# Tuning a nanobody against a Bacteroidaceae 4'-phosphopantetheinyl transferase

The starting design was a 122-residue nanobody, modelled with all three CDRs against a 4'-phosphopantetheinyl transferase family protein from Bacteroidaceae.

Target sequence: MVLLTEDIWSFNLDAAWQEISGQRREYALKYRTELDRRLCVRAYLLLCEGLRKGYGITSVPLFEFGKYGKPMLVGYPDIHFSISHCPEAVICVLDDNPVGVDIELVSSFDEQVARYAMNQEELRQIKSSSRPDVEFACLWTRKEAVLKQSGFGLSDNVKEVLTAHPLPVETFISRNLHYVYSICRADCNL

Starting nanobody: QVQLAESGGGLVQAGGSLRLSCAASGRISSFMTIGWFRQAPGKERDFVAGIIGSGGTTYYADSVKGRFTITRDNYKNTLYLQMDSLKPEDTAVYYCKGNLAYTGLTPAEDVWGQGTLVTVSS

Modelled complex:
Amino acid sequence: MVLLTEDIWSFNLDAAWQEISGQRREYALKYRTELDRRLCVRAYLLLCEGLRKGYGITSVPLFEFGKYGKPMLVGYPDIHFSISHCPEAVICVLDDNPVGVDIELVSSFDEQVARYAMNQEELRQIKSSSRPDVEFACLWTRKEAVLKQSGFGLSDNVKEVLTAHPLPVETFISRNLHYVYSICRADCNL
Amino acid sequence: QVQLAESGGGLVQAGGSLRLSCAASGRISSFMTIGWFRQAPGKERDFVAGIIGSGGTTYYADSVKGRFTITRDNYKNTLYLQMDSLKPEDTAVYYCKGNLAYTGLTPAEDVWGQGTLVTVSS
Repeated sequence: MVLLTEDIWSFNLDAAWQEISGQRREYALKYRTELDRRLCVRAYLLLCEGLRKGYGITSVPLFEFGKYGKPMLVGYPDIHFSISHCPEAVICVLDDNPVGVDIELVSSFDEQVARYAMNQEELRQIKSSSRPDVEFACLWTRKEAVLKQSGFGLSDNVKEVLTAHPLPVETFISRNLHYVYSICRADCNL
Repeated sequence: QVQLAESGGGLVQAGGSLRLSCAASGRISSFMTIGWFRQAPGKERDFVAGIIGSGGTTYYADSVKGRFTITRDNYKNTLYLQMDSLKPEDTAVYYCKGNLAYTGLTPAEDVWGQGTLVTVSS
């Protein structure tokens, strides 16, 4: 199940504030900007919606964290989720198997930084693109989605993560080219 | 436009430690990539450490791996560089750099801080 919203400013924050956990309210208040507080709350609301629609769960979700900081649902070990957001969108993916998602704004391409994250083939692919900035963001979101799907256990070899772990990854580009996202699911042999 | 300002530079003895800060005037998460570069006298600017993406994945130049730690605080909109086991070769002006996201009407652009001097004495 994939839930995506660009509604960061139109939802009723005051009503949502009453319905989220006290822990989530405290977490959101650490942010200095209203945008970050809204992204934090909106992401939680997407997860709540996904749990209700996909699993019939209406209780307020509680989190515990894996060895590398991946959030997991307390009391529902068979429900997997991944959340990501950028200034323009929030995405939540729920699945019966491990899943990862990453959403990023497109930014200027920095080859000096990219050399530490990308292998030579990936660098060639980026540099030959008509939009190296978009291609970099696409490849980066694919790597992050794979890392998140694995629970960050693959972090020692980020350059080769896509070739060493050829998991199913879908990549999407927003119509305005402002953001991209990638979804990694478990390898399904059906 | 988001601006970046470095602080925390100074004189330190070899083997010592120093923590640099880079304060963003807006949302530090507006940068898809943000990091530290350094320029020794008469040399080009070199990458030191960076953070890519909203998930905060970190990268280091080989010369600083295991000695330097980059962190980002999205609550305070501040980037940090913890520098341990400092060597005279680490002497440089350290710059904070971010790559701003596309804004629709204007191209994405790089933002640089003014730099902070780190001197490591032998």

Numbering is sequential along each chain, without an antibody scheme. All structures and binding changes here were computed, and none was checked by measurement.

In CDR1, R27 formed a salt bridge with target D36, while M32 lay against target F136, A137 and W140. CDR2 covered target W140 with I52, T57 and Y59, and hydrogen-bonded to target E104 and E144. CDR3 followed the target's V106–S108 loop, and its K97 paired with target D110.

Mutations always refer to the nanobody. A script made each set on the working design, meaning the best one up to that point.

## 1. L100→F

L100→F was predicted to be neutral. This CDR3 leucine only grazed target S107 and S108, and phenylalanine did the same. The larger ring apparently found nothing to pack against, so leucine stayed.

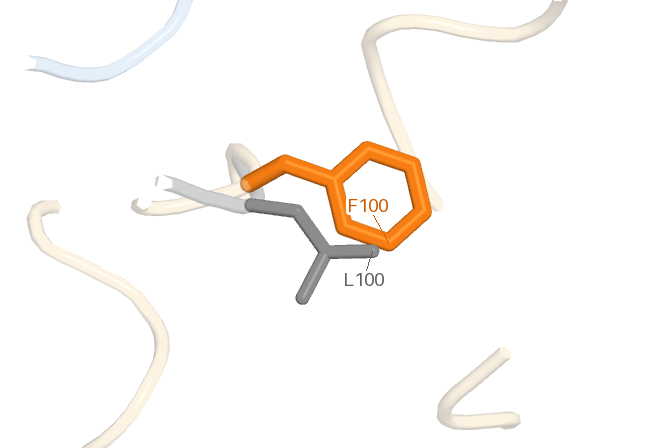
L100→F, with the old side chain gray and the new one orange; target residues, blue in these close-ups, are too distant to appear here. Only one of the repeated predictions is pictured each time, with dashes for its possible hydrogen bonds; the text goes by what most predictions agree on, which may be fewer bonds.

## 2. S54→D and G104→L

With S54→D and G104→L, computed binding went down sharply, and the model could not place the nanobody reliably. S54 in CDR2 had hydrogen-bonded to target E104, while G104 in CDR3 only brushed target H178. Aspartate may have been repelled by that glutamate, although neither mutation was tested alone. Both were dropped.

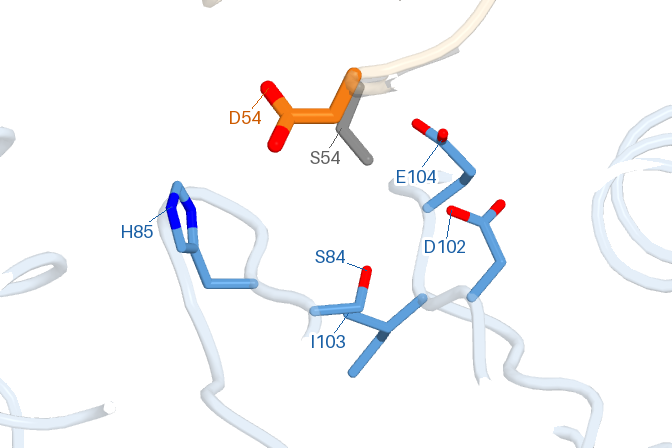
S54→D near target H85, D102 and E104.

## 3. G53→R and K97→R

G53→R with K97→R made a much poorer predicted binder, with no dependable pose. G53 in CDR2 had sat in light contact with target E104 and W140, where arginine may not fit. Arginine at 97 could in principle have kept the salt bridge to target D110, but the pair left the blame unresolved and was discarded.

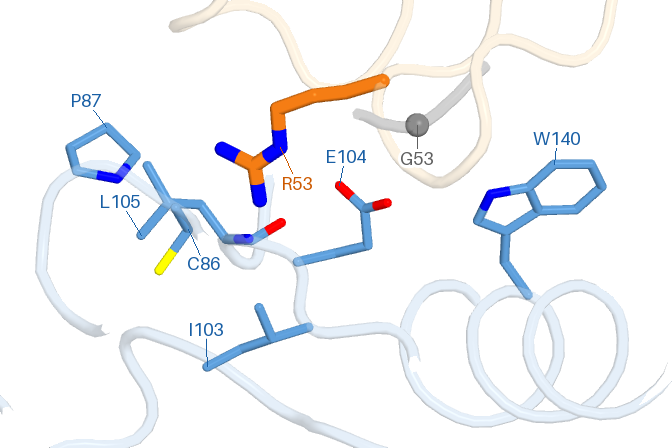
G53→R overlaid on the earlier pose, near target I103, E104, L105 and W140.

## 4. G53→D

G53→D alone was predicted to be strongly deleterious. Again no convincing complex emerged, so changing this glycine was enough to upset the model. Aspartate would have added negative charge near target E104, though the position may simply need glycine's small size or backbone freedom. Glycine stayed.

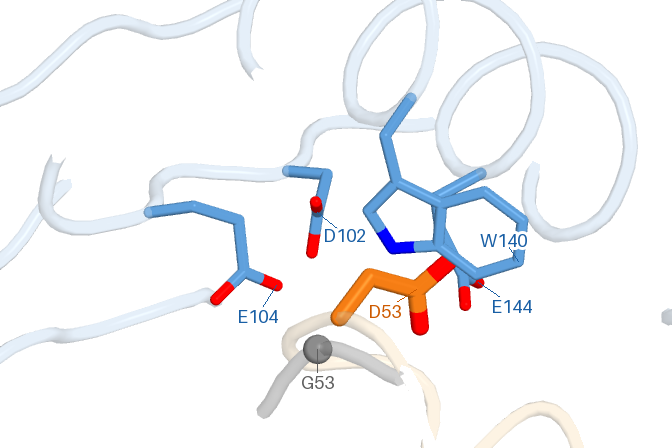
G53→D overlaid on the earlier pose, near target D102, E104, W140 and E144.

## 5. T58→K and Y102→T

T58→K with Y102→T gave a better predicted binder, which became the working design. In CDR2, position 58 went from no consistent contact to a glancing one with target L154. In CDR3, threonine kept the backbone hydrogen bond that tyrosine had made with target V106, so that bond did not need the ring. These small differences did not explain the gain or show which mutation supplied it.

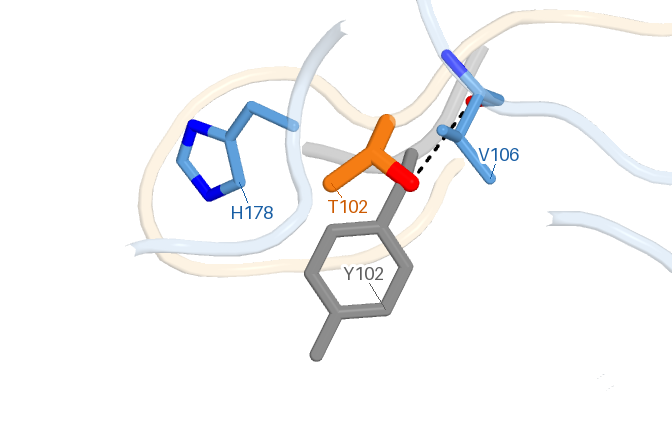
Y102→T beside target V106 and H178.

## 6. G56→N and K58→Y

After G56→N and K58→Y, the nanobody was less likely to bind, by the model. Asparagine only skimmed target L154, as glycine had, while tyrosine packed against it. Elsewhere, nanobody M32 lost contact with target A137. The new packing may have come at the cost of a shifted fit, and the pair was not kept.

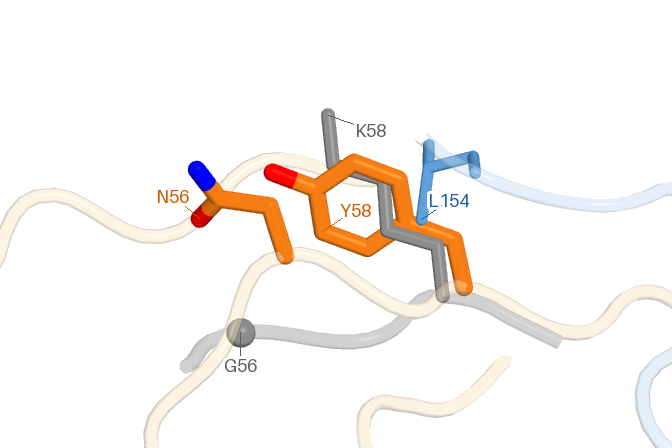
K58→Y and G56→N around target L154.

## 7. S29→V, G53→N and T57→S

Computed binding fell steeply with S29→V, G53→N and T57→S, and no trustworthy pose remained. S29 in CDR1 had been marginal to the interface, near target D36. T57 had packed against target W140 and L154 and hydrogen-bonded to E144, and serine offers less packing surface. Design 4 made the loss of G53 a suspect, this time without added charge. None of the three was retained.

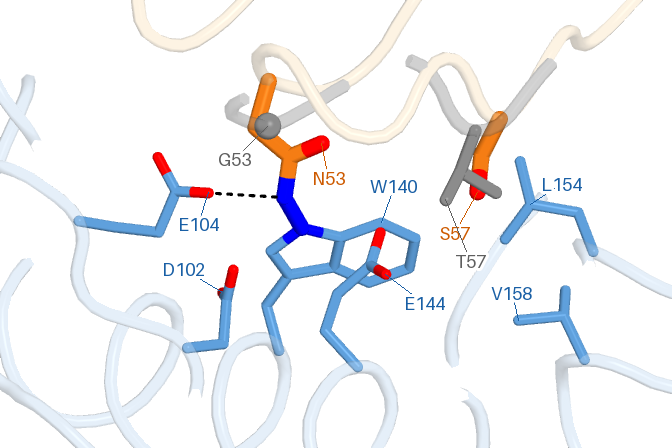
T57→S and G53→N near target E104, W140, E144 and L154.

## 8. G55→I, T103→F and L105→G

G55→I, T103→F and L105→G together were predicted to be strongly beneficial, and all three entered the working design. G55 in CDR2 had hardly reached target E104 and E144, whereas isoleucine packed against E144, K148 and F152. An aromatic ring and the aliphatic stems of charged residues make reasonable partners for a branched hydrophobe.

In CDR3, neither T103 nor L105 had held a stable contact. F103 now rested on target H178 and hydrogen-bonded to it through the backbone, and G105 lightly touched target R131. Nanobody L100 also gained a backbone hydrogen bond with target S108, and T102 settled against target S107 and S108. Both loops seemed to seat more closely, so no single mutation could take the credit.

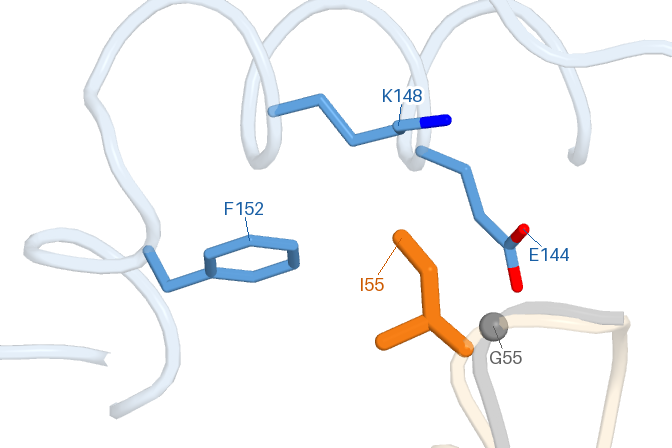
G55→I against target E144, K148 and F152.

## 9. G53→F, K97→Q and L100→K

The combination of G53→F, K97→Q and L100→K was far less likely to bind, by the model, and lacked a reliable pose. It put a bulky ring where glycine had approached target E104, W140 and E144, and removed the charge that paired with target D110. L100 had bonded to target S108 through its backbone, which lysine could in principle also do. Any of the three could have contributed, and all were dropped.

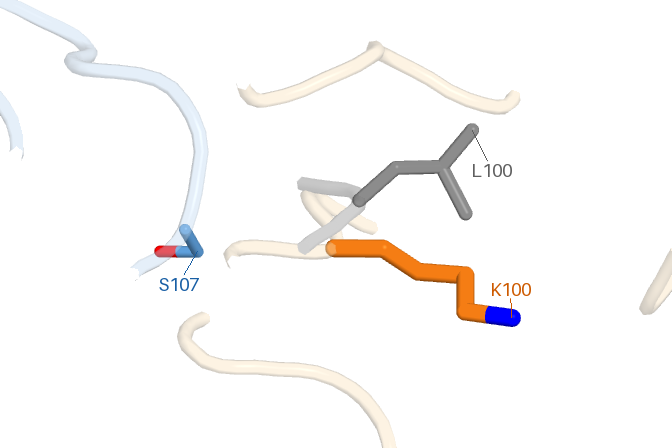
L100→K overlaid on the earlier pose, beside target S107.

## 10. T57→L

Computed binding went up with T57→L, which was carried forward. Threonine had been packing against target W140 and V158, and leucine kept both while reaching Y116. A larger nonpolar side chain plausibly suited this largely aromatic patch.

Other contacts shifted too. Nanobody I52 gained target Y116 as F47 lost it, and S54 lost a hydrogen bond to target D102. Nanobody R27 traded target T33 for L39 and gained a hydrogen bond to H85.

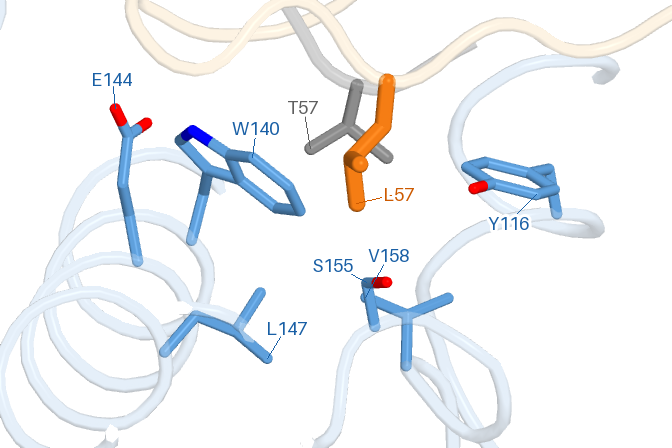
T57→L among target Y116, W140, L147 and V158.

## 11. K97→R, T102→S and F103→L

K97→R, T102→S and F103→L looked conservative but produced a much poorer predicted binder. Arginine kept the salt bridge to target D110, and leucine still touched target H178. Serine preserved the hydrogen bonds that T102 was by then making with target V106 and D133, but lost its packing against S107 and D133.

Nanobody R27 also let go of target L39 and H85, while S54 regained hydrogen bonds to target D102 and E104. Keeping polar contacts was evidently not enough, perhaps because the fit had loosened. The set was discarded.

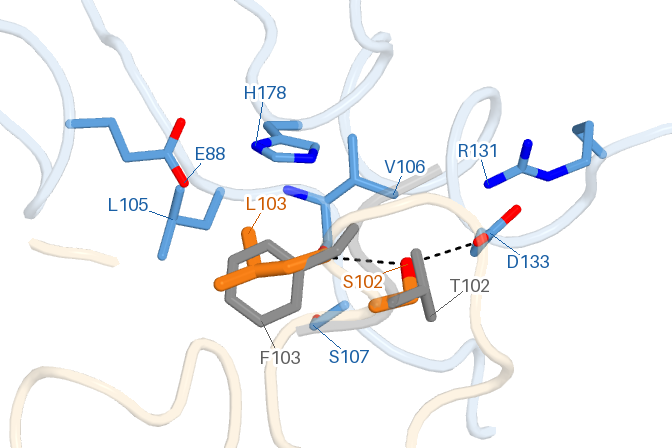
T102→S and F103→L near target V106, S107, D133 and H178.

## 12. R27→P and A101→T

R27→P with A101→T was predicted to be highly deleterious, leaving the pose uncertain. Proline could not reproduce arginine's salt bridge to target D36 or its hydrogen bond to H85, and it also restricts the backbone. Threonine added bulk where A101 had packed against target L105. Either could have mattered, and neither was kept.

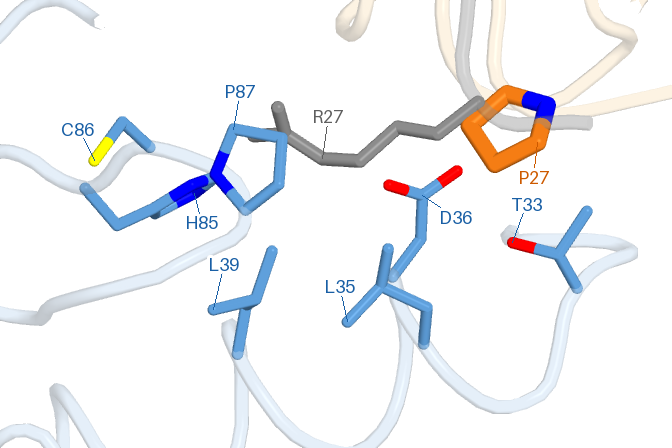
R27→P near target L35, D36, L39 and H85.

## 13. R27→K

R27→K by itself sent computed binding far down. Lysine kept the salt bridge to target D36 and the packing against L35 and L39, but missed the hydrogen bond to H85. Farther away, nanobody I52 lost target Y116 and Y59 lost target Q112. The site seemed to need more than positive charge, probably arginine's reach and multiple hydrogen-bond donors. Arginine stayed.

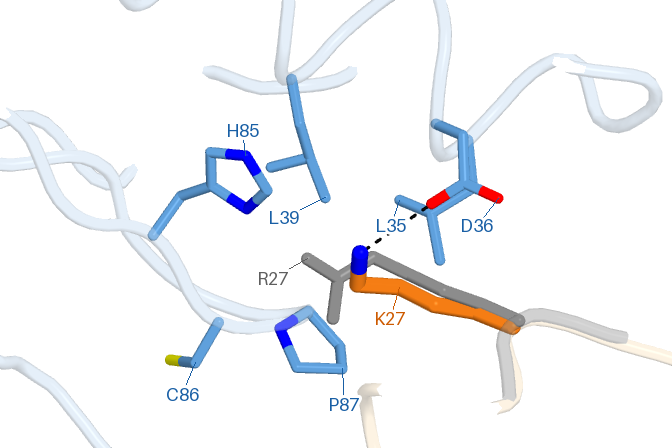
R27→K beside target L35, D36, L39 and H85.

## 14. M32→F and T102→N

With M32→F and T102→N, the nanobody was much less likely to bind, by the model. Phenylalanine kept target E104, F136 and W140 but exchanged A137 for S107. Asparagine retained only the backbone bond to target V106, losing S107 and D133. Nanobody I52 also came off target F136, and R27 off target L39 and H85. Flexible methionine and compact threonine may each have fitted better, and both were retained.

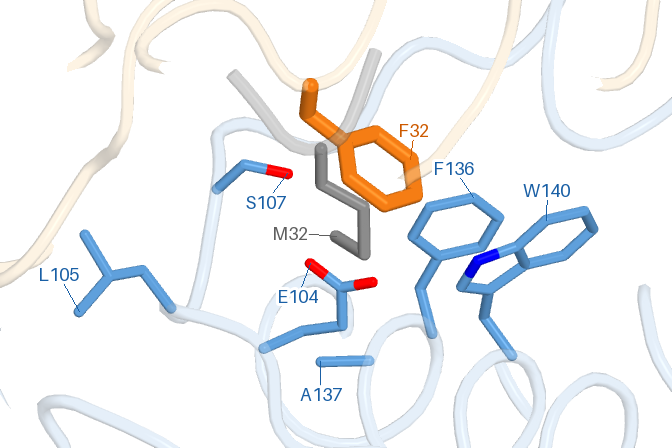
M32→F among target E104, S107, F136, A137 and W140.

## 15. R27→L, K97→Y and T102→K

R27→L, K97→Y and T102→K yielded a far poorer predicted binder without a credible pose. Together they removed the charges that paired with target D36 and D110 and replaced the threonine fitted against target S107 and D133. The result agreed with design 13 on the value of R27, without isolating it. The working design was unchanged.

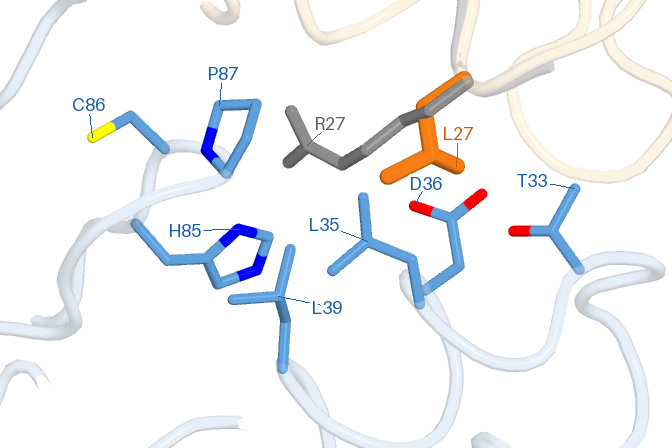
R27→L overlaid on the earlier pose, near target L35, D36, L39 and H85.

## 16. G26→R

G26→R caused a large drop in computed binding, and the model settled on no clear pose. This CDR1 glycine had only grazed target T33, so lost contacts did not explain the result. Arginine may have crowded the site or altered the loop that presents R27. It was not adopted.

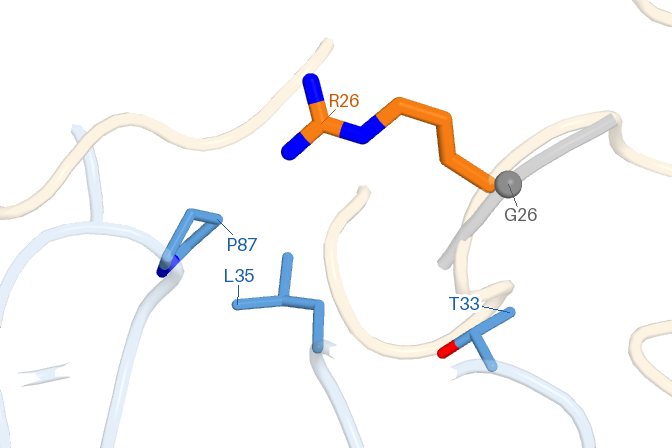
G26→R overlaid on the earlier pose, near target T33, L35 and P87.

## What this target wants

Design 10 was the best overall, carrying G55→I, T57→L, T58→K, Y102→T, T103→F and L105→G. It was a much better predicted binder than the start, with a confidently modelled interface.

Final nanobody: QVQLAESGGGLVQAGGSLRLSCAASGRISSFMTIGWFRQAPGKERDFVAGIIGSIGLKYYADSVKGRFTITRDNYKNTLYLQMDSLKPEDTAVYYCKGNLATFGGTPAEDVWGQGTLVTVSS

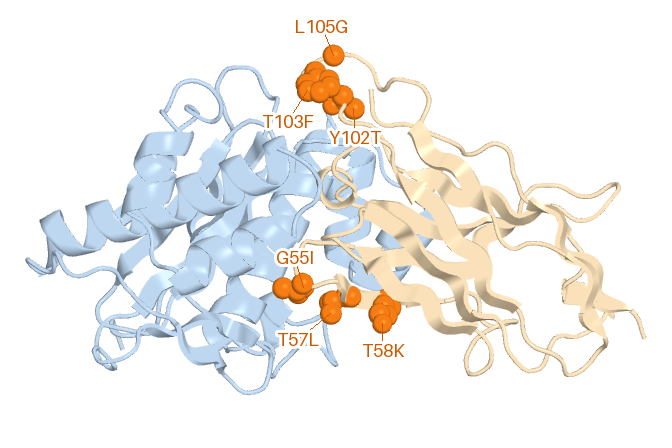
The final complex, with the target pale blue, the nanobody pale orange and the side chains that differ from the start as orange spheres.

The predictions favored hydrophobic coverage of target Y116, F136 and W140, shared among nanobody M32, I52, L57 and Y59, with I55 extending it to target L147, K148 and F152. Leucine at 57 was the one gain traced to a single mutation.

Among polar contacts, they favored arginine at nanobody position 27, bridging target D36 and H85. The best model also had S54 hydrogen-bonded to target E144 and K97 paired with target D110, though neither position was varied alone.

For CDR3, the favored arrangement made backbone hydrogen bonds to target V106 and S108, with a small hydroxyl-bearing threonine at 102 against target D133 and phenylalanine at 103 on target H178. Those side-chain preferences came from combined mutations and remained tentative.

The predictions argued against replacing nanobody R27, even with lysine, and against adding acidic residues near target E104. They also favored leaving nanobody G26 and G53 alone, since both made little contact yet every design that changed either lost its reliable pose.